# Nanobody substitutions against a bacterial universal stress protein

Target, a bacterial universal stress protein (possibly a single domain of it): MLPVKRILVPTDFSEPAKAAFQTAVELARHFSSQLLLVHAVPPVPVPYEPMISPAPSFDITSYLQELINGSKQTLETYAREHVPPGVAATTSVSAGDPAFEILRLAQELEADLIVIATHGRGGWRRFLFGSVAEKVVREAECPVLVVHAPKSKGKDQAGQV

Starting nanobody, numbered sequentially along the chain: QVQLVETGGGLVQTGGSLRLSCKASGRTSRIRVMGWFRQAPGKERDFVAKIHLLVNITTYADSVKGRFTISRDNASNMVYLLMNNLKPEDTAVYYCAALEKATRRQREPSSYDYWGQGTQVTVSS

Structure prediction before any mutation:
Amino acid sequence: MLPVKRILVPTDFSEPAKAAFQTAVELARHFSSQLLLVHAVPPVPVPYEPMISPAPSFDITSYLQELINGSKQTLETYAREHVPPGVAATTSVSAGDPAFEILRLAQELEADLIVIATHGRGGWRRFLFGSVAEKVVREAECPVLVVHAPKSKGKDQAGQV
Amino acid sequence: QVQLVETGGGLVQTGGSLRLSCKASGRTSRIRVMGWFRQAPGKERDFVAKIHLLVNITTYADSVKGRFTISRDNASNMVYLLMNNLKPEDTAVYYCAALEKATRRQREPSSYDYWGQGTQVTVSS
């Protein structure tokens, strides 16, 4: 476990991901680790039907670039607002399947630890978000810390989902 | 195609300093990692240092930690190796290398896709 130099913490900006992020920050303070805060932009479905966006219909490359740029800005703002002084953090946005991108980035950035939530965005059913965490736990080549999502009881905006 | 050109090599006395530069040109947008390797006479090419171009994370061989610093210009495809407190054992041809698919072992020369021509560094006693 020591030294823990690089901690990769994926986020989809959900409340469970924020809990994992908070744990990763505490660990980074304790070990003087660098946080690698990452977000995977899901793949754009290949339209069999016309795109639902009013944007120009045939320039998927420009659409993806705008989506990635917006996600970069969102992630940078999140890091600026929530990473405390004295913790080194780096942000990275990539496009692709979240579990695959998390595993790839952990190898590419040589992460020593992945801190991930049990569930993520859109937790209508726990199995839907457990699949990313399950695949990461199964296939990661470094330790994975799985953070249990807190059950919200009348807090900011969380119900049990 | 990516072309790498090293500059800054030369002769220096023990304890001296040199700064190597590497410029990448061509289709560089897919490069993820740039690094420095060195090859002493009769030896294999050994890892020296590398930097990840998206996140600026650096890694060093144990033999150069604390003496060498790898850095890059944020706006350019330039990578630098500042070599301080040079020793005769640092005498070698220094190569810049670039890696596109960074899921491989990044300290092994066989993992790198592009190489410069090399620049000689000689450290005299």

All structures and outcomes here were computed, and none was measured in an experiment.

## 1. Arg32→Pro

Arg32, in the binder's CDR1, formed a salt bridge with target Glu108 but sat near the like-charged target Arg104. The substitution was predicted to strengthen binding, and the mutant became the baseline. Pro32 packed against Glu108, and binder Arg104 gained hydrogen bonds to the target backbone at Ala106 and Ala111, although binder Thr58 and Ala102 lost contacts. Relieving the repulsion may have outweighed losing the salt bridge.

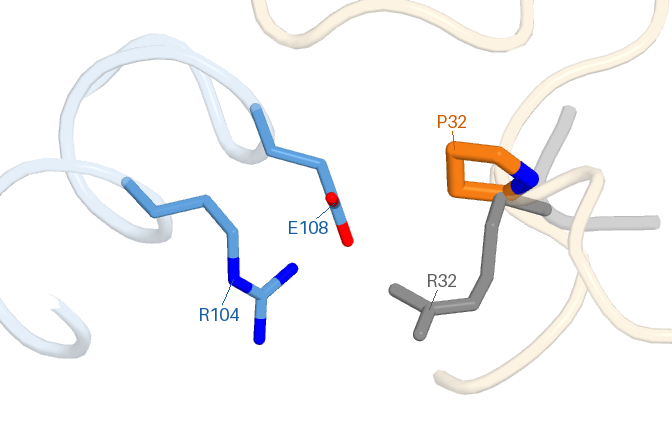
Arg32→Pro beside target Arg104 and Glu108, with the old side chain gray, the new one orange and target residues blue. Throughout, dashed lines are the polar contacts of just the one model drawn; the text follows the consensus of the predictions, so the two can differ.

## 2. Leu54→Val + Arg104→Tyr

Binder Leu54 (CDR2) grazed target Ser92. Binder Arg104 (CDR3) hydrogen-bonded to the target backbone at Ala106 and Ala111 and packed against Gln107 and Glu110. Computed binding fell sharply, and no reliable pose emerged. Tyrosine cannot reproduce arginine's array of hydrogen-bond donors, a plausible cause, though Val54 may have contributed.

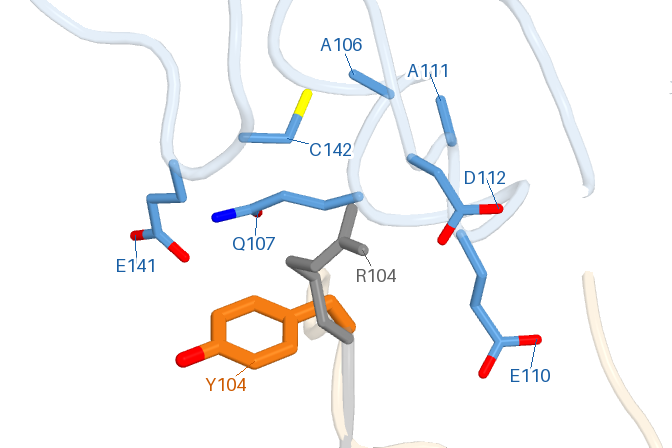
Arg104→Tyr, overlaid on the baseline pose, near target Ala106, Gln107, Glu110 and Ala111.

## 3. Ile57→Val

Binder Ile57, in CDR2, lightly touched the target's strand residues Gln34 and Leu36. Removing one methyl group was predicted to weaken binding, and the mutant's placement became uncertain. Such faint contacts did not readily explain the loss.

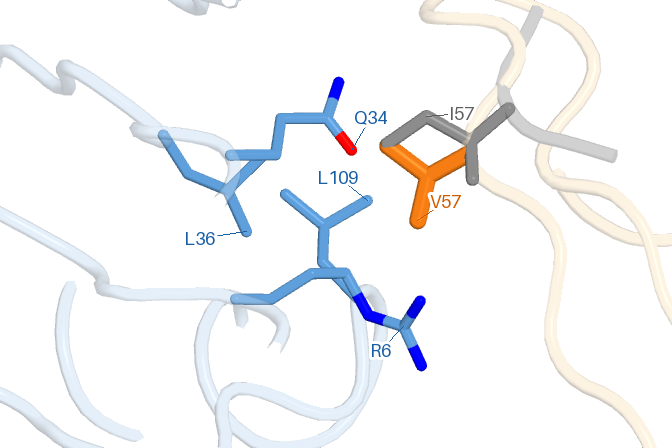
Ile57→Val near target Arg6, Gln34, Leu36 and Leu109.

## 4. Thr103→Ile + Arg104→Gly

In the binder's CDR3, Thr103 brushed target Gln107 and Glu108, while Arg104 held the backbone at the end of that helix. Predicted binding was much weaker, with no dependable docking. Glycine removed the hydrogen-bonding side chain and probably loosened the loop, but its effect could not be separated from that of Ile103.

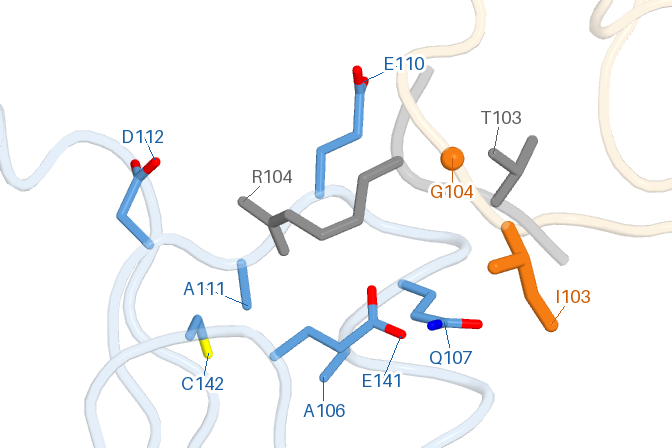
Thr103→Ile + Arg104→Gly, overlaid on the baseline pose, near target Ala106, Gln107, Glu110 and Ala111.

## 5. Arg104→Pro

Binder Arg104, with its hydrogen bonds to target Ala106 and Ala111, was replaced alone. Computed binding dropped steeply, leaving the complex ill-defined. Backbone carbonyls at a helix end suit a positive donor, so losing arginine probably removed an anchor. Proline may also have distorted CDR3.

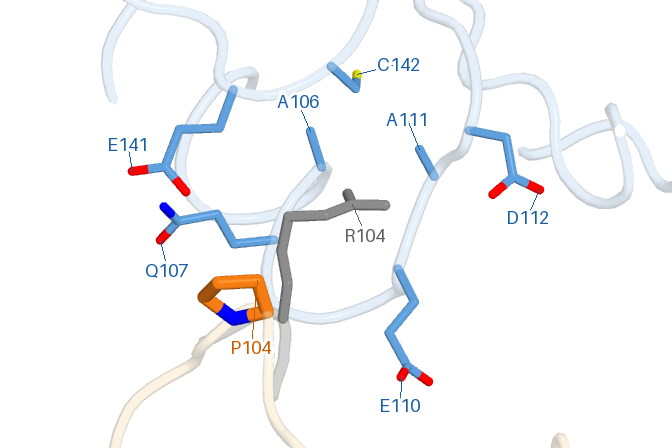
Arg104→Pro, overlaid on the baseline pose, near target Ala106, Gln107, Glu110 and Ala111.

## 6. Ile57→Val + Thr103→Ile

Both binder residues made only marginal contacts, Ile57 with target Gln34 and Leu36, and Thr103 with Gln107 and Glu108. The pair was predicted to weaken binding greatly. No trustworthy pose was found. The loss exceeded that with Val57 alone, suggesting that hydrophobic isoleucine was a poor fit beside those polar helix residues.

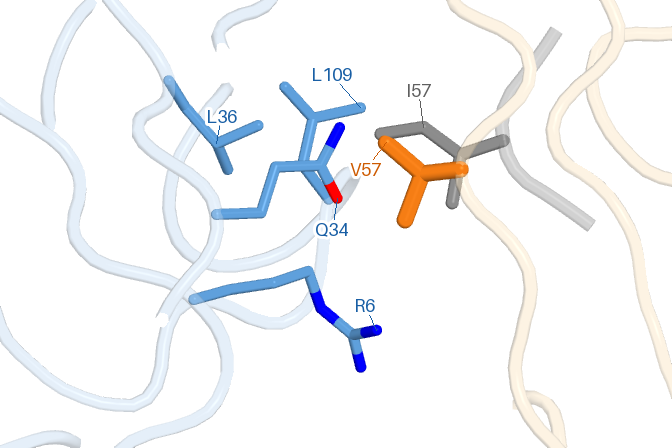
Ile57→Val near target Arg6, Gln34, Leu36 and Leu109.

## 7. Lys50→Met

Lys50, in the binder's CDR2, formed a salt bridge with Glu110 in a target loop. Computed binding went far down, and the nanobody had no clear position on the target. Methionine is similar in size but neutral, which pointed to the charge as the important feature.

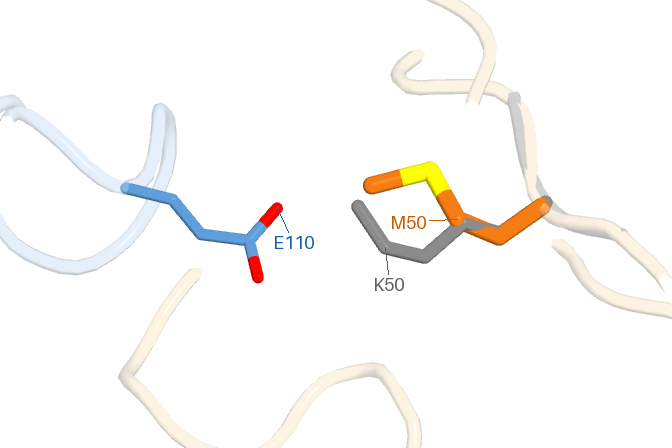
Lys50→Met, overlaid on the baseline pose, beside target Glu110.

## 8. Thr103→His + Arg104→Asn

Binder Thr103 skimmed target Gln107 and Glu108, and binder Arg104 bonded to the target backbone at Ala106 and Ala111. A large loss of binding was predicted, without a credible pose. Asparagine can donate hydrogen bonds but probably lacked the necessary reach and charge. The share due to His103 was unknown.

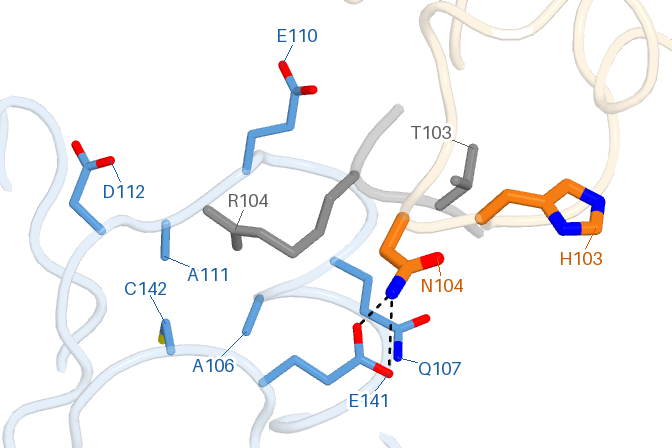
Thr103→His + Arg104→Asn near target Ala106, Gln107, Glu110 and Ala111.

## 9. His52→Ser + Arg104→Pro

Binder His52 (CDR2) hydrogen-bonded to target Glu108 and packed against it and Leu109, while binder Arg104 gripped the helix end. Modelled binding again declined sharply, and the pose was unresolved. Pro104 alone had done likewise, so this mutant revealed little about Ser52.

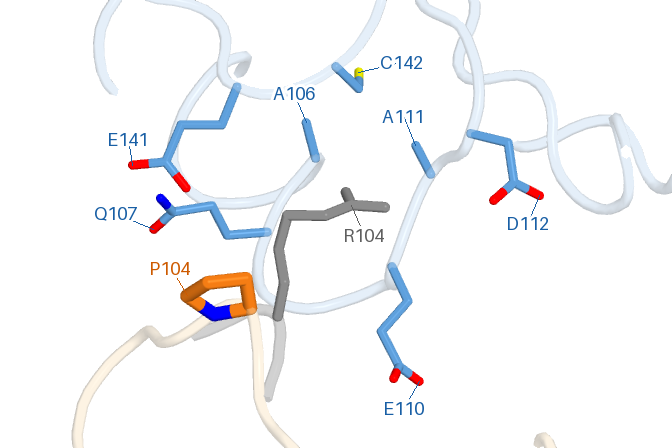
Arg104→Pro, overlaid on the baseline pose, near target Ala106, Gln107, Glu110 and Ala111.

## 10. Leu54→Glu + Asn56→Gly

In the binder's CDR2, Leu54 made slight contact with target Ser92, and Asn56 had no consistent partner. Computed binding went up, making this the new baseline. Glu54 formed a salt bridge with target Arg104, despite lying near Glu108. Binder Val55 left target Thr90 and packed on Ser92 and Leu109, and binder Ile57 settled against Leu36. The charge pair was a plausible reason, but Gly56, still without a steady contact, could have helped the loop adjust.

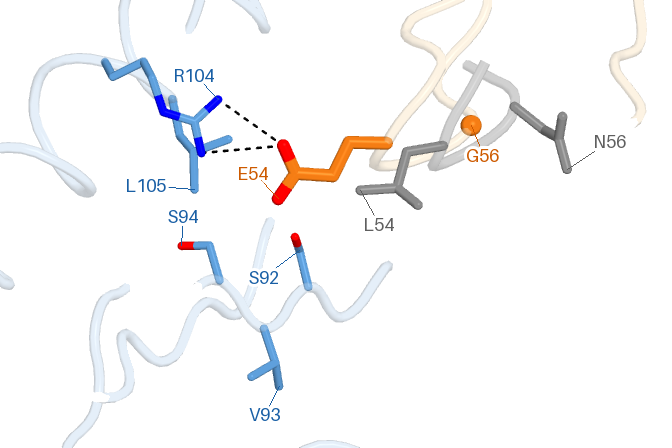
Leu54→Glu + Asn56→Gly near target Ser92, Ser94, Arg104 and Leu105.

## 11. Ile57→Val + Thr103→Arg

Binder Ile57 now packed against target Leu36, Thr90 and Leu109, while binder Thr103 grazed Gln107. The substitutions were predicted to strengthen binding, and both entered the baseline. Val57 kept Thr90 and Leu109 and exchanged Leu36 for Arg6. Arg103 still only grazed Gln107, but binder Arg105 and Gln106 gained backbone hydrogen bonds to target Glu110, suggesting a better-seated CDR3. Val57 had been unfavorable earlier, so either Arg103 or the altered CDR2 may have made the difference.

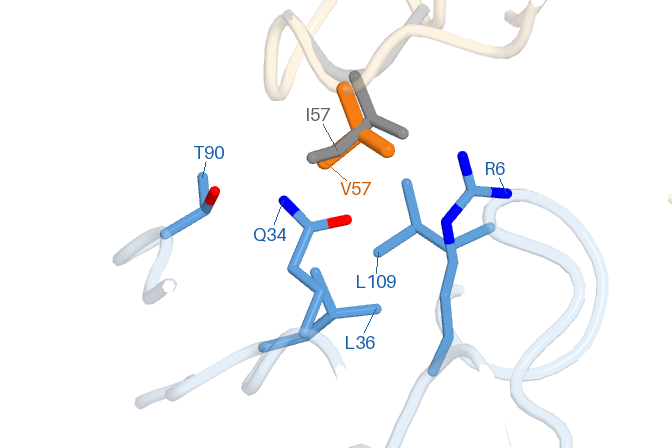
Ile57→Val near target Arg6, Leu36, Thr90 and Leu109.

## 12. Pro32→Val + Arg104→Leu

Binder Pro32 rested on target Glu108, and binder Arg104 bonded to the target's Ala106 and Ala111 backbone and packed on Glu110. Computed binding went down. Val32 preserved the Glu108 contact, but Leu104 merely packed on target Glu141, and binder Arg105 lost its bond to Glu110. The missing hydrogen bonds seemed the likelier cause, although neither substitution was isolated.

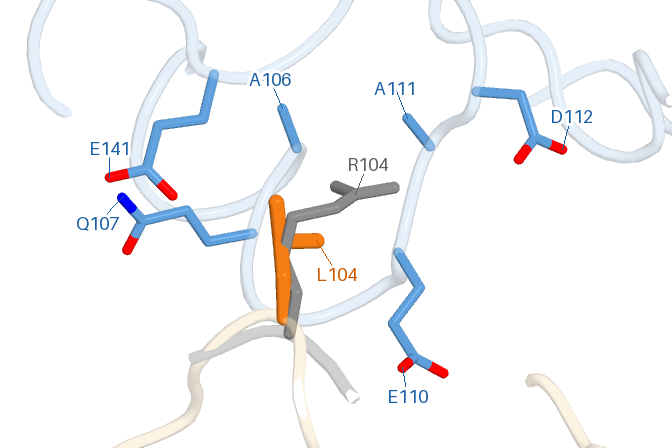
Arg104→Leu near target Ala106, Glu110, Ala111 and Glu141.

## 13. Pro32→Leu + Gln106→Asp

Binder Pro32 packed on target Glu108. Binder Gln106 (CDR3) hydrogen-bonded to the backbone of target Gln107 and Glu108, and both packed on Glu110 and bonded to it through its own backbone. The mutant was predicted to bind much more weakly. Leu32 scarcely reached Glu108, and Asp106 lost those bonds while placing a negative charge near Glu110. Binder Arg104 gave up target Ala106 and Glu110 for a salt bridge with Glu141. Repulsion and lost hydrogen bonds probably mattered, possibly alongside poorer packing at position 32.

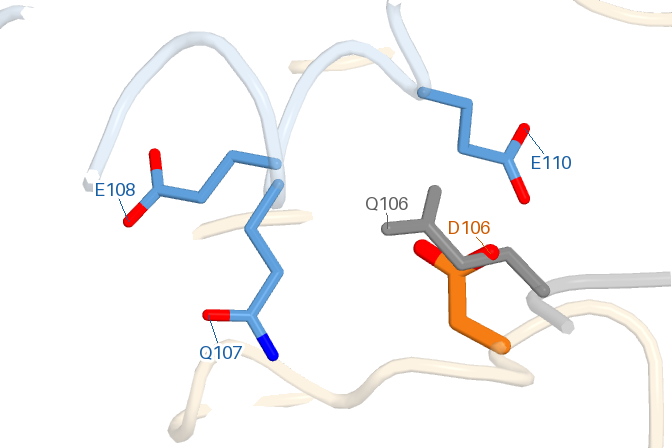
Gln106→Asp near target Gln107, Glu108 and Glu110.

## 14. Arg107→Thr

Arg107, in the binder's CDR3, lay near the like-charged target Lys5. Computed binding was essentially unchanged, and the baseline kept arginine. Thr107 made no lasting contact, so the repulsion it removed was probably minor.

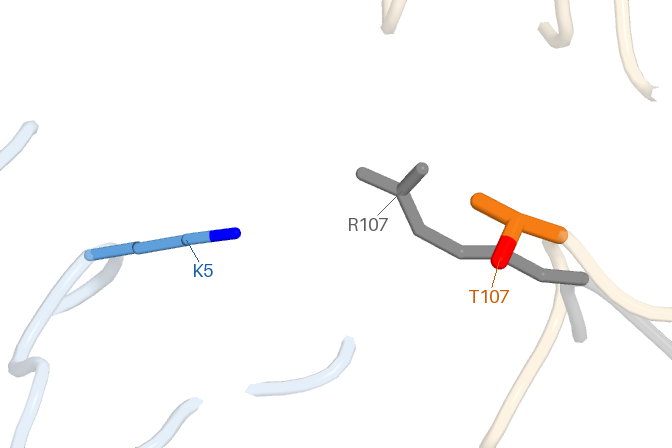
Arg107→Thr near target Lys5.

## 15. Val55→Phe + Arg103→Lys

Binder Val55 (CDR2) packed on target Ser92 and Leu109, and binder Arg103 brushed Gln107. Predicted binding fell substantially, so the baseline stood. Phe55 contacted target Ser92, Val93 and Leu105 but not Leu109, while Lys103 still brushed Gln107. Binder Glu54 lost its salt bridge with target Arg104, and binder Arg105 its bond to Glu110. The bulky ring may have displaced CDR2, though a role for Lys103 was not excluded.

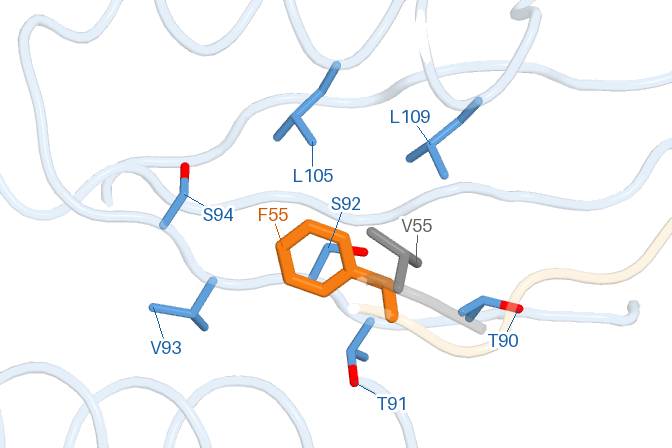
Val55→Phe near target Ser92, Val93, Leu105 and Leu109.

## The best design and what the target favors

Mutant 11 was best overall, carrying Arg32→Pro + Leu54→Glu + Asn56→Gly + Ile57→Val + Thr103→Arg. It had a confidently modelled interface and was predicted to bind far more strongly than the starting nanobody.

Final sequence: QVQLVETGGGLVQTGGSLRLSCKASGRTSRIPVMGWFRQAPGKERDFVAKIHLEVGVTTYADSVKGRFTISRDNASNMVYLLMNNLKPEDTAVYYCAALEKARRRQREPSSYDYWGQGTQVTVSS

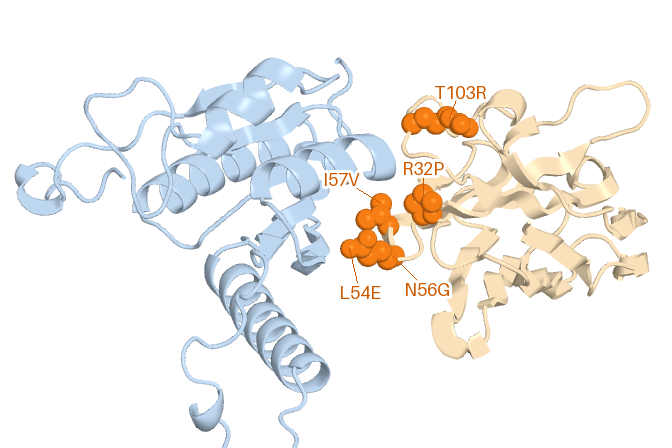
The final complex, with the target pale blue, the binder pale orange and side chains that differ from the start as orange spheres.

The predictions favored a binder that gripped the end of the target's Arg104–Leu109 helix and the following loop. The clearest requirements were a long, positive donor at binder position 104 for the Ala106 and Ala111 backbone, and a positive charge at 50 for Glu110. Binder Gln106 and His52 supplied further hydrogen bonds, although neither was varied alone.

Around that core, the favored design had compact proline at 32 against target Glu108, an acid at 54 facing target Arg104, and small hydrophobic side chains at 55 and 57 between Leu109 and the strands. Gly56 and Arg103 were favorable only as parts of pairs, and position 107 made little difference.

The predictions argued against replacing binder Arg104 or Lys50, and against arginine at 32 near target Arg104. With less certainty, they also disfavored an acid at 106, a bulky ring at 55 and isoleucine at 103.